Nanobody design against a PemK-like protein

The target was a PemK-like protein from Eubacteriales: MITEGEIWLVNFPFEENPNQFLPRPVIVLNVDLPQILSTKVTKHDPRATDRYDTPIQYWKEANLKYPSTARVSKTVPLKLSNFIHFIGRANFNDLLKIQEMYTEFFFKHM

The starting nanobody, numbered sequentially like the target: EVQLLESGGGLVQPGGSLRLSCAASGRTSGIKSQGWFRQAPGKGREFVATISVRRGTTYYGDSVKGRFTISRDNSKNTAYLQMNSLRAEDTAVYYCAAGPLNIISVRYEGLYPYWGQGTQVTVSS

Predicted structure:
């Protein structure tokens, strides 16, 4: 039921303590159940120190309240049980750019 | 690091058949899809077919649907493209591609970080 390009509020793991979670918006990049590859979304601007931070250009039509950034380096596999509620759907061009940045990240780091 | 090696290209008459192979080697555990693109002289690269590694889900370009079949042997990390009812317009260099996304609906070359060197297919009488 969850599909690529959907934006959801999820229980997102802390890096410092991965047994703890906080609600965070994510964009779903790829569904390969039981794994749902998802990228953290933040209202903060792209950081100059992380070339993979990707602005979400069409944030209003995606039902986000603020101009937002996909933090591609914070992409994690989630389970269905982490998903809280649907927020919206990313514009196709935004989804494609975020997916492209993730494949570059994967190529360089994995 | 992943290497892709295409084989099976060649010269074939119109209406004939050819089978391409794309063997993946190296650190293949993160690869979730393999596919084929082609480039005819003077044209851009065109999507042909893709298959997901885990589920075997396939997608085809409109110009080849019904004539080409993509399949995969997971034990050999090898994708195959069976090309039937070949036409002159199928003449191209065929490139294998692979990537870390399970490509259910995406046909864009930018989502494949790994590429083969290409194999020539020529359909001529």
């Amino acid at each position: 039921m969850i599909t690529e390009g959907e934006i959801w509020l999820v229980n997102f793991p802390f890096e410092e303590n991965p047994n703890q979670f906080l609600p965070r918006p994510v964009i779903v990049l790829n569904v390969d159940l039981p794994q749902i590859l998802s990228t953290k979304v933040t209202k903060h601007d792209p950081r100059a120190t992380d070339r993979y931070d990707t602005p979400i250009q069409y944030w209003k039509e995606a039902n986000l309240k603020y101009p937002s950034t996909a933090r591609v380096s914070k992409t994690v596999p989630l389970k269905l049980s982490n998903f809280i509620h649907f927020i919206g759907r990313a514009n196709f061009n935004d989804l494609l750019k975020i997916q492209e940045m993730y494949t570059e990240f994967f190529f360089k780091h994995m | 690091e992943v290497q892709l090696l295409e084989s099976g290209g060649g010269l074939v008459q119109p209406g004939g058949s050819l089978r391409l192979s794309c063997a993946a080697s190296g650190r293949t555990s993160g690869i979730k899809s393999q596919g084929w693109f082609r480039q005819a002289p003077g044209k851009g690269r065109e999507f042909v077919a893709t298959i997901s590694v885990r589920r075997g889900t396939t997608y085809y370009g409109d110009s080849v649907k019904g004539r080409f079949t993509i399949s995969r042997d997971n034990s050999k990390n090898t994708a195959y493209l069976q090309m039937n009812s070949l036409r002159a317009e199928d003449t191209a260099v065929y490139y294998c591609a692979a990537g870390p996304l399970n490509i259910i609906s995406v046909r864009y070359e930018g989502l494949y970080p790994y590429w083969g060197q290409g194999t020539q297919v020529t359909v001529s009488s």

All structures and binding effects here were computed and would need experimental confirmation.

Trial 1 evaluated G30V+R107T, which was predicted to bind more strongly than the starting baseline. In CDR1, Gly30 had only grazed the target's helical Phe106, whereas valine rested against it, plausibly adding hydrophobic surface. CDR3 position 107 had no lasting contact either way. Elsewhere, the binder's Arg27 gained a hydrogen bond to the backbone of target Met110, and its Arg55 lost a backbone bond. Both mutations were kept, with neither tested alone.

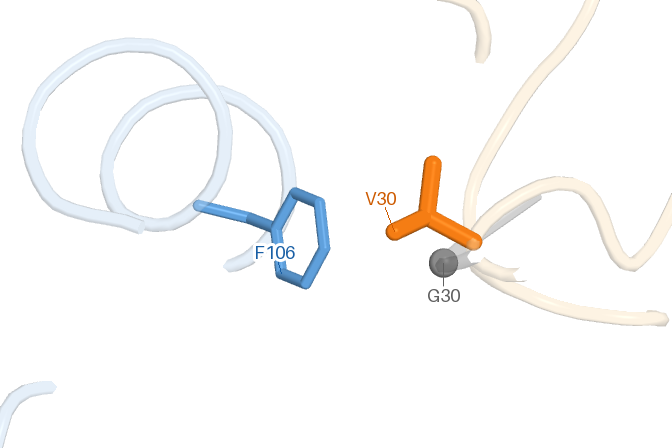
G30V beside target Phe106, with the old side chain gray, the new one orange and target residues blue. In every panel, a dashed line is a polar contact in that particular model; a bond that most other predictions lack is treated as absent in the text.

In trial 2, L101Y+L111I was likely far looser than the baseline. These CDR3 leucines had lain against the target, Leu101 on Asn30, Gln99, Tyr102 and Thr103, and Leu111 on Leu96, Gln99 and Glu100. The variant could not be placed reliably. A bulky ring or a branch near the backbone may have spoiled a close fit.

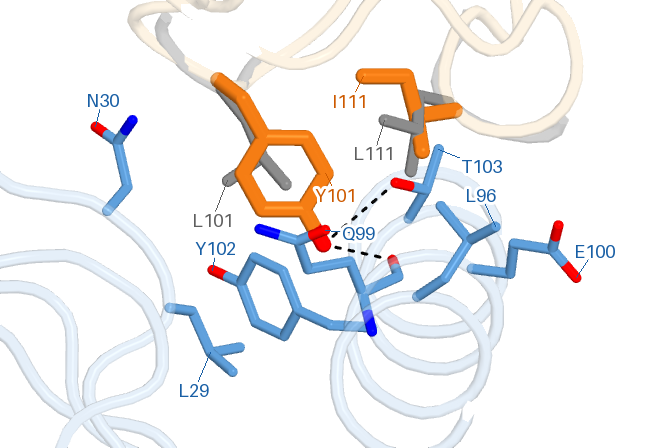
L101Y+L111I near target Asn30, Leu96, Gln99, Glu100, Tyr102 and Thr103.

Trial 3 set N102G+I103V against the baseline, and predicted binding was weaker. CDR3 Asn102 had hydrogen-bonded to Asn30 and Val31 on a target strand and touched Asp32; glycine kept only the backbone bond to Asn30. The shorter Val103 hardly reached target Glu4 and Asn30, where isoleucine had rested. The salt bridge from binder Lys32 to target Asp32 also disappeared.

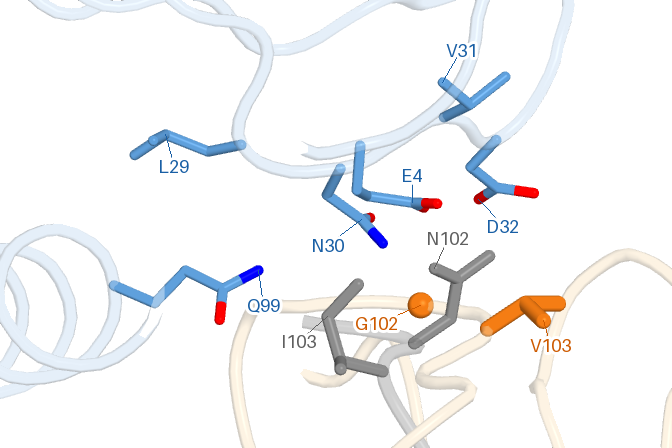
N102G+I103V near target Glu4, Asn30, Val31 and Asp32.

Trial 4 evaluated N102P+I103M, which was predicted to bind far more weakly than the baseline. No dependable complex emerged. Proline lacks a backbone NH and restricts loop shape, so it may have disrupted the bonding to target Asn30, although methionine could also have contributed.

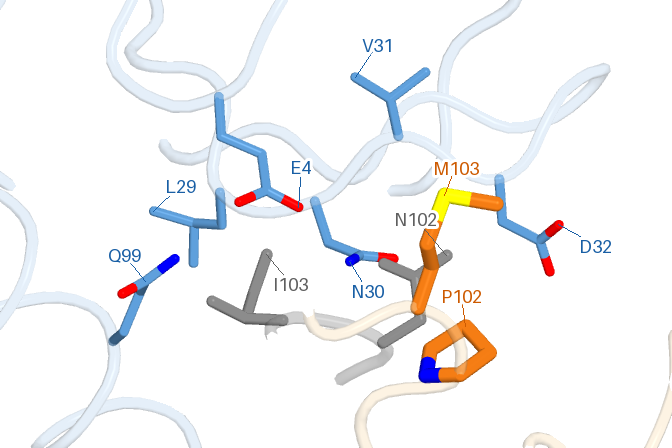
N102P+I103M near target Glu4, Asn30, Val31 and Asp32.

In trial 5, P100V+Y108R was likely tighter than the baseline. In CDR3, Arg108 kept the tyrosine's contact with target Leu96 and replaced its hydrogen bond to Glu100 with a salt bridge, a natural match for that acidic side chain. Val100 retained the proline's contact with target Phe106 but not Thr103. The pair was carried forward, and the new charge pairing may have outweighed several lost contacts.

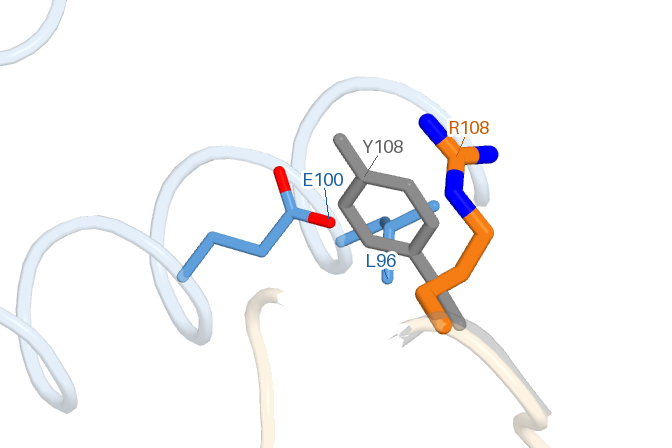
Y108R beside target Leu96 and Glu100.

Trial 6 set L111N against the baseline, and predicted binding was far weaker. Leucine had covered target Leu96, Gln99 and Glu100, while the asparagine variant found no convincing placement. A small polar amide probably could not replace leucine's hydrophobic contact along the helix.

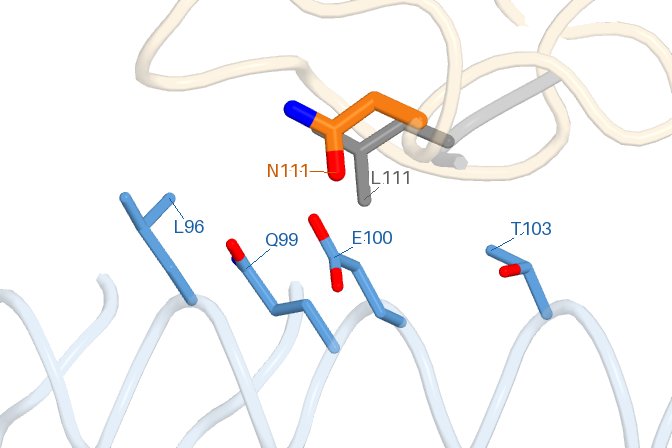
L111N near target Leu96, Gln99, Glu100 and Thr103.

Trial 7 evaluated N102S+G110H, which was predicted to bind about as strongly as the baseline. Ser102 kept the backbone hydrogen bond to target Asn30 and added another to the same residue. CDR3 His110 leaned on target Glu100, which glycine had only brushed. These additions brought no clear gain and were not adopted.

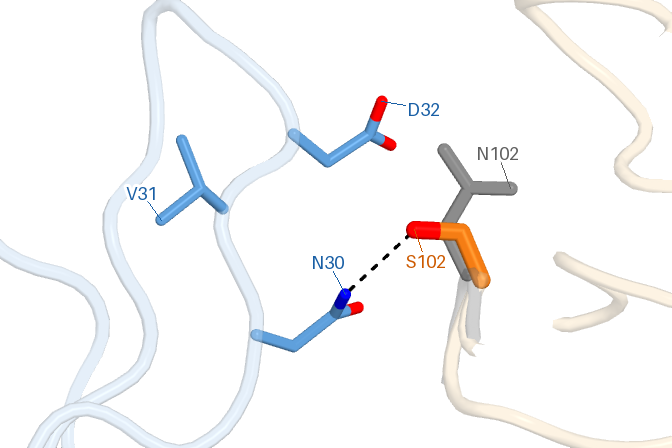
N102S beside target Asn30, Val31 and Asp32.

In trial 8, V30D+G110Q was likely far looser than the baseline. Asp30 still met target Phe106, and Gln110 reached target Glu100, much as histidine had. Contact alone did not explain the drop, but holding a carboxylate against an aromatic ring in place of valine may have been costly.

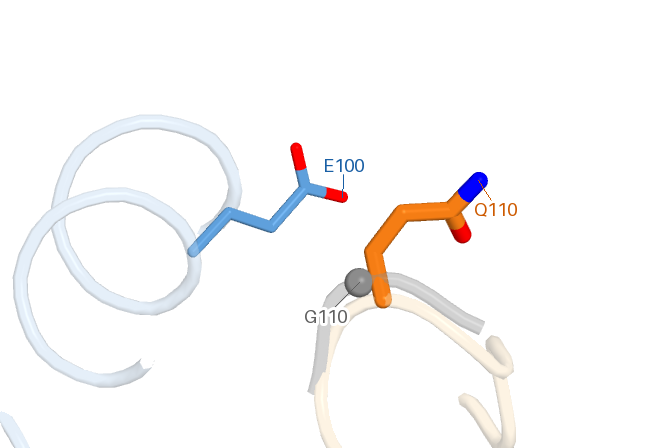
G110Q beside target Glu100.

Trial 9 set Q34E against the baseline, and predicted binding was stronger. Neither glutamine nor glutamate at this CDR1 position touched the target consistently, so the contacts offered no explanation. The mutation joined the baseline.

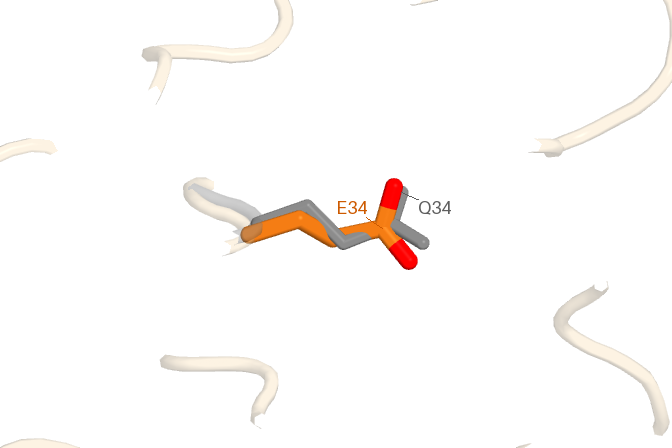
Q34E, with no target residue close enough to be drawn.

Trial 10 evaluated R27Y+Y114W, which was predicted to bind far more weakly than the baseline. In CDR1, Tyr27 lost arginine's hydrogen bond to the backbone of target Met110. In CDR3, Trp114 kept tyrosine's contact with target Phe107 and also reached Met110, while binder Leu111 slipped off target Leu96. The larger ring and a new salt bridge from binder Arg55 to target Glu4 apparently did not compensate.

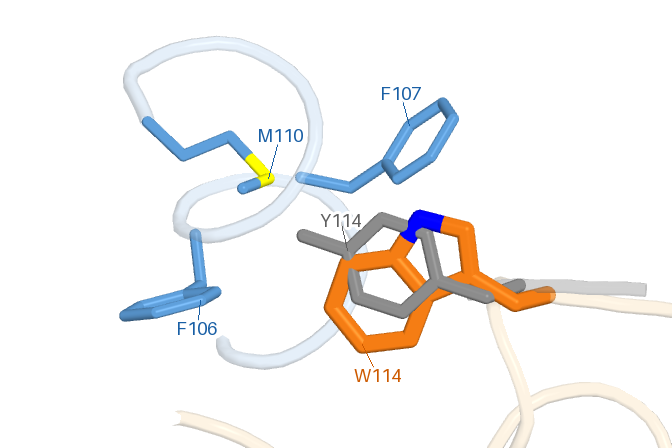
Y114W beside target Phe106, Phe107 and Met110.

In trial 11, L111N, now on the baseline containing Q34E, was again likely far looser. Once more, no reliable complex formed without the leucine against target Leu96, Gln99 and Glu100, reinforcing the case for a hydrophobic side chain there.

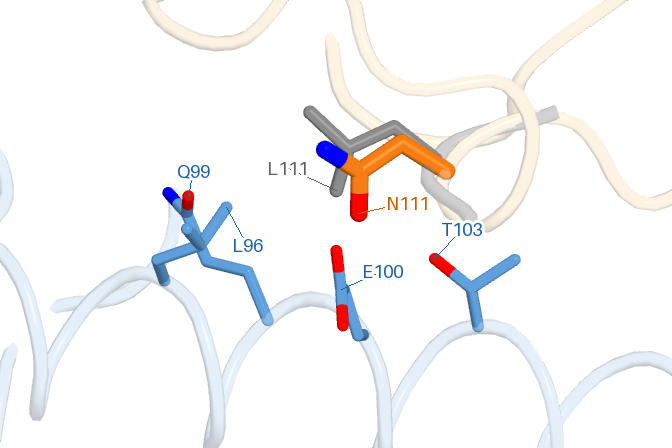
L111N near target Leu96, Gln99, Glu100 and Thr103.

Trial 12 set R27I+P113N against the baseline, and predicted binding was far weaker. Isoleucine could not supply Arg27's hydrogen bond to target Met110. CDR3 Pro113 had rested on target Thr103 and Phe107; asparagine kept Phe107 and instead bonded to the Thr103 backbone. Losing either the arginine's bond or proline's rigid nonpolar ring could have been responsible.

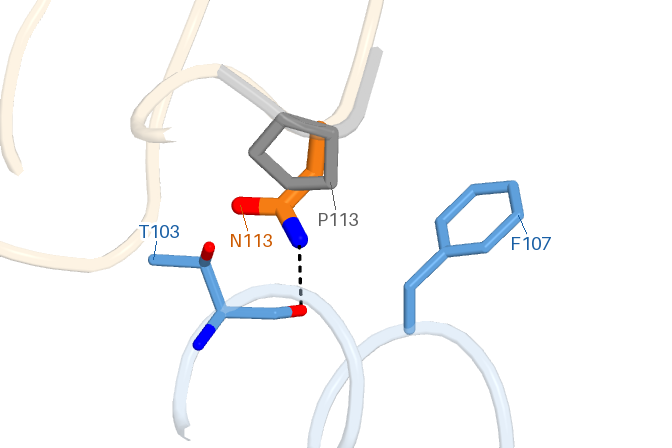
P113N beside target Thr103 and Phe107.

Trial 13 evaluated V106D+R108L, which was predicted to bind more weakly than the baseline. CDR3 Val106 had touched target Phe92 and Leu96, but aspartate kept only Leu96, putting a charge beside a hydrophobic patch. Leu108 gave up both the contact with Leu96 and the salt bridge to target Glu100. Either change was a plausible cause.

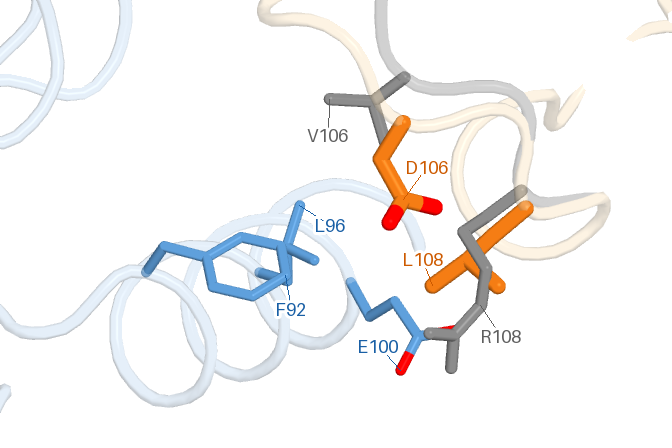
V106D+R108L near target Phe92, Leu96 and Glu100.

In trial 14, R54P+G110N+L111I+P113K was likely far looser than the baseline. CDR2 Arg54 had formed a salt bridge with target Asp32 and a hydrogen bond to the Leu33 backbone, and proline's side chain could do neither. The other mutations altered the CDR3 stretch facing the helix from Leu96 to Phe107. The variant had no trustworthy placement, and no single cause could be identified.

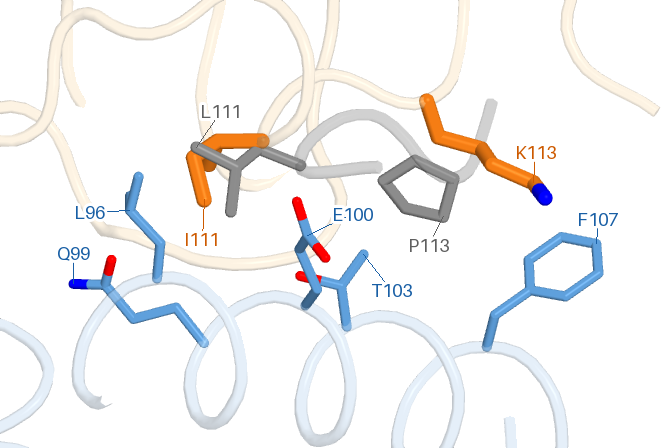
L111I+P113K near target Leu96, Gln99, Glu100, Thr103 and Phe107.

Trial 15 set R54H+V106F against the baseline, and predicted binding was weaker. Histidine, shorter than arginine and mostly uncharged, only skimmed target Asp32 and lost the bond to Leu33. The binder's new Phe106 lost valine's hold on target Phe92 and Leu96, suggesting that hydrophobicity alone was not enough there.

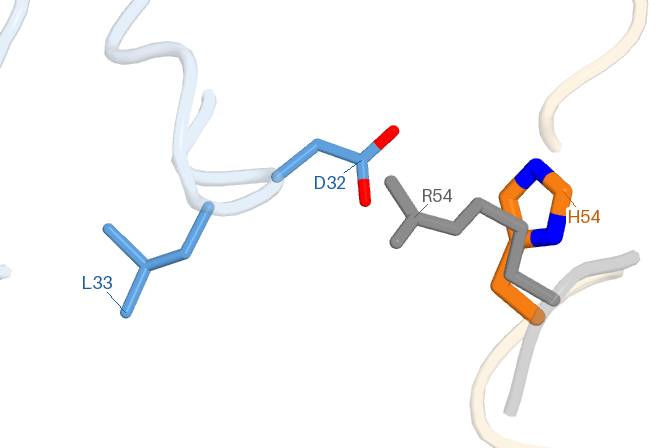
R54H beside target Asp32 and Leu33.

Trial 16 evaluated S33D+R55D+G99A+I104V, which was predicted to bind more strongly than the baseline. CDR3 Ile104 had made no lasting contact, but the smaller valine settled against target Phe92, Leu95, Leu96 and Gln99, with a backbone hydrogen bond to Gln99. The binder's Asp33 (CDR1), Asp55 (CDR2) and Ala99 (CDR3) had no stable contacts. Its Arg54 switched from target Asp32 and Leu33 to a salt bridge with Glu4 and a bond to the Val31 backbone. Filling the hydrophobic patch was a plausible source of the gain, though no mutation was isolated. All four were kept.

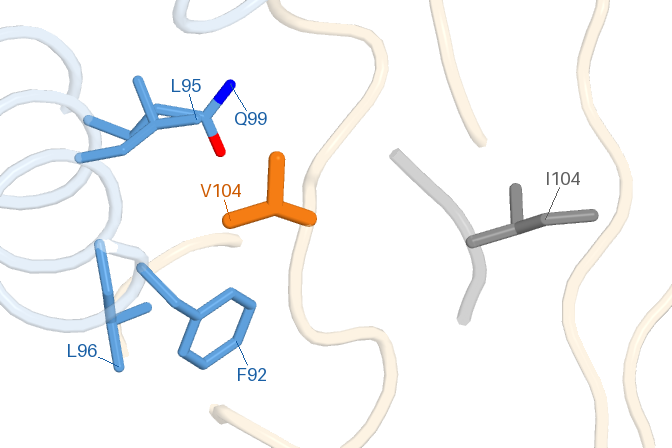
I104V near target Phe92, Leu95, Leu96 and Gln99, with the old binder laid onto the new pose.

In trial 17, L101G+P113I was likely far looser than the baseline, and no credible complex emerged. Glycine removed the side chain lying between target Asn30, Gln99 and Tyr102, while isoleucine replaced the proline ring on Thr103 and Phe107. An emptied pocket and a more flexible loop were both possible causes.

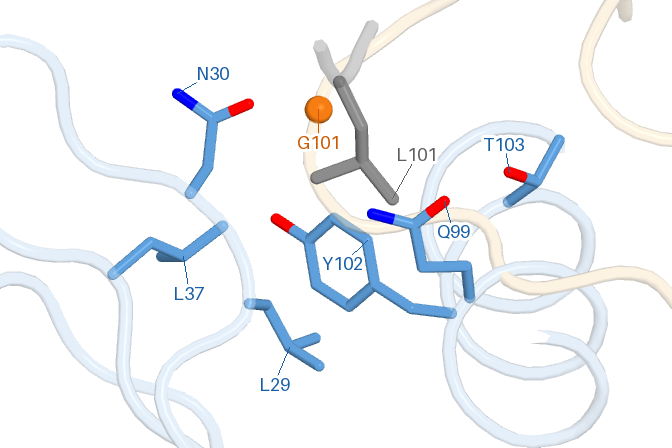
L101G near target Asn30, Gln99 and Tyr102, with the variant laid onto the earlier design's pose.

Trial 18 set R27M+R54Q+L101I+R108E against the baseline, and predicted binding was far weaker. Ile101 preserved the leucine's contacts, so the lost arginines were the likelier cause. Met27 dropped the bond to target Met110, Gln54 lost those to Glu4 and Val31, and Glu108 put a negative charge close to target Glu100, where it would be expected to repel.

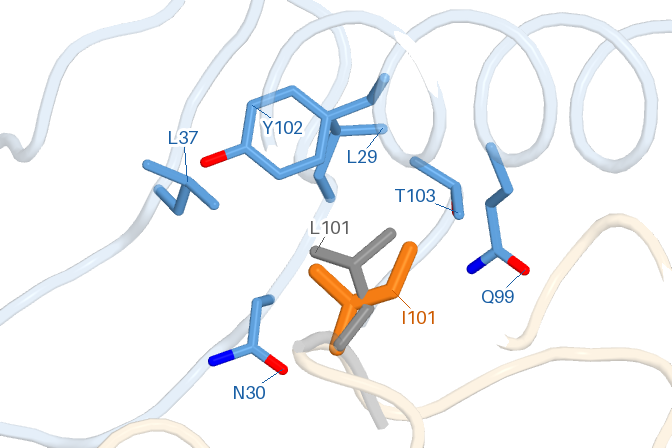
L101I near target Asn30, Gln99 and Tyr102.

Trial 19 evaluated I103L, which was predicted to bind about as strongly as the baseline. Both side chains only grazed target Gln99, suggesting that their shape mattered little in this pose, although binder Leu111 lost touch with target Leu96. The mutation was not kept.

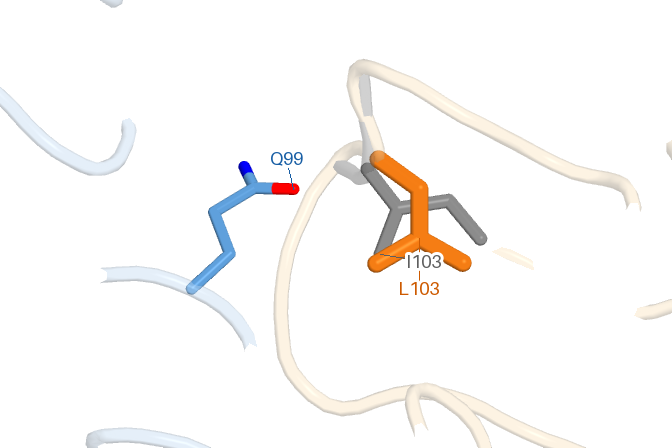
I103L beside target Gln99.

The best design came from trial 16 and carried G30V+S33D+Q34E+R55D+G99A+P100V+I104V+R107T+Y108R. It was predicted to bind far more strongly than the start, with a confidently modelled interface.

Its sequence was: EVQLLESGGGLVQPGGSLRLSCAASGRTSVIKDEGWFRQAPGKGREFVATISVRDGTTYYGDSVKGRFTISRDNSKNTAYLQMNSLRAEDTAVYYCAAAVLNIVSVTREGLYPYWGQGTQVTVSS

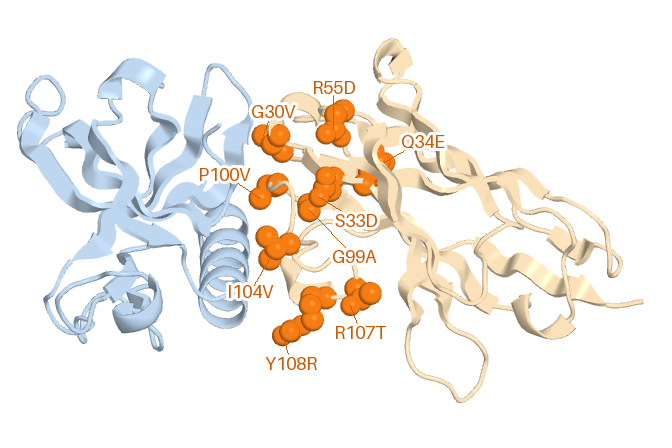
The final complex, with the target pale blue, the binder pale orange and side chains that differ from the start as orange spheres.

Overall, the predictions favored close-fitting hydrophobic side chains along the target helix from Phe92 to Phe107. The binder's Val104 covered Phe92, Leu95 and Leu96, its Leu111 lay on Leu96, Gln99 and Glu100, and its Leu101 sat between Asn30, Gln99 and Tyr102. Farther along, its Val30 and Val100 met target Phe106, and its Pro113 and Tyr114 met Phe107.

Around that core, they favored positive charges facing the target's acids, with binder Arg108 at Glu100, Lys32 at Asp32 and Arg54 at Glu4. Binder Arg27 bonded to the Met110 backbone, and a small polar residue at binder position 102, asparagine or serine, suited target Asn30.

The clearest thing to avoid was a polar replacement for binder Leu111, as asparagine there was damaging on its own. Variants that altered the binder's Leu101, Pro113, Arg27 or Arg54, put proline at position 102, or put an acid at 30, 106 or 108 also had weaker predicted binding, though always alongside other mutations.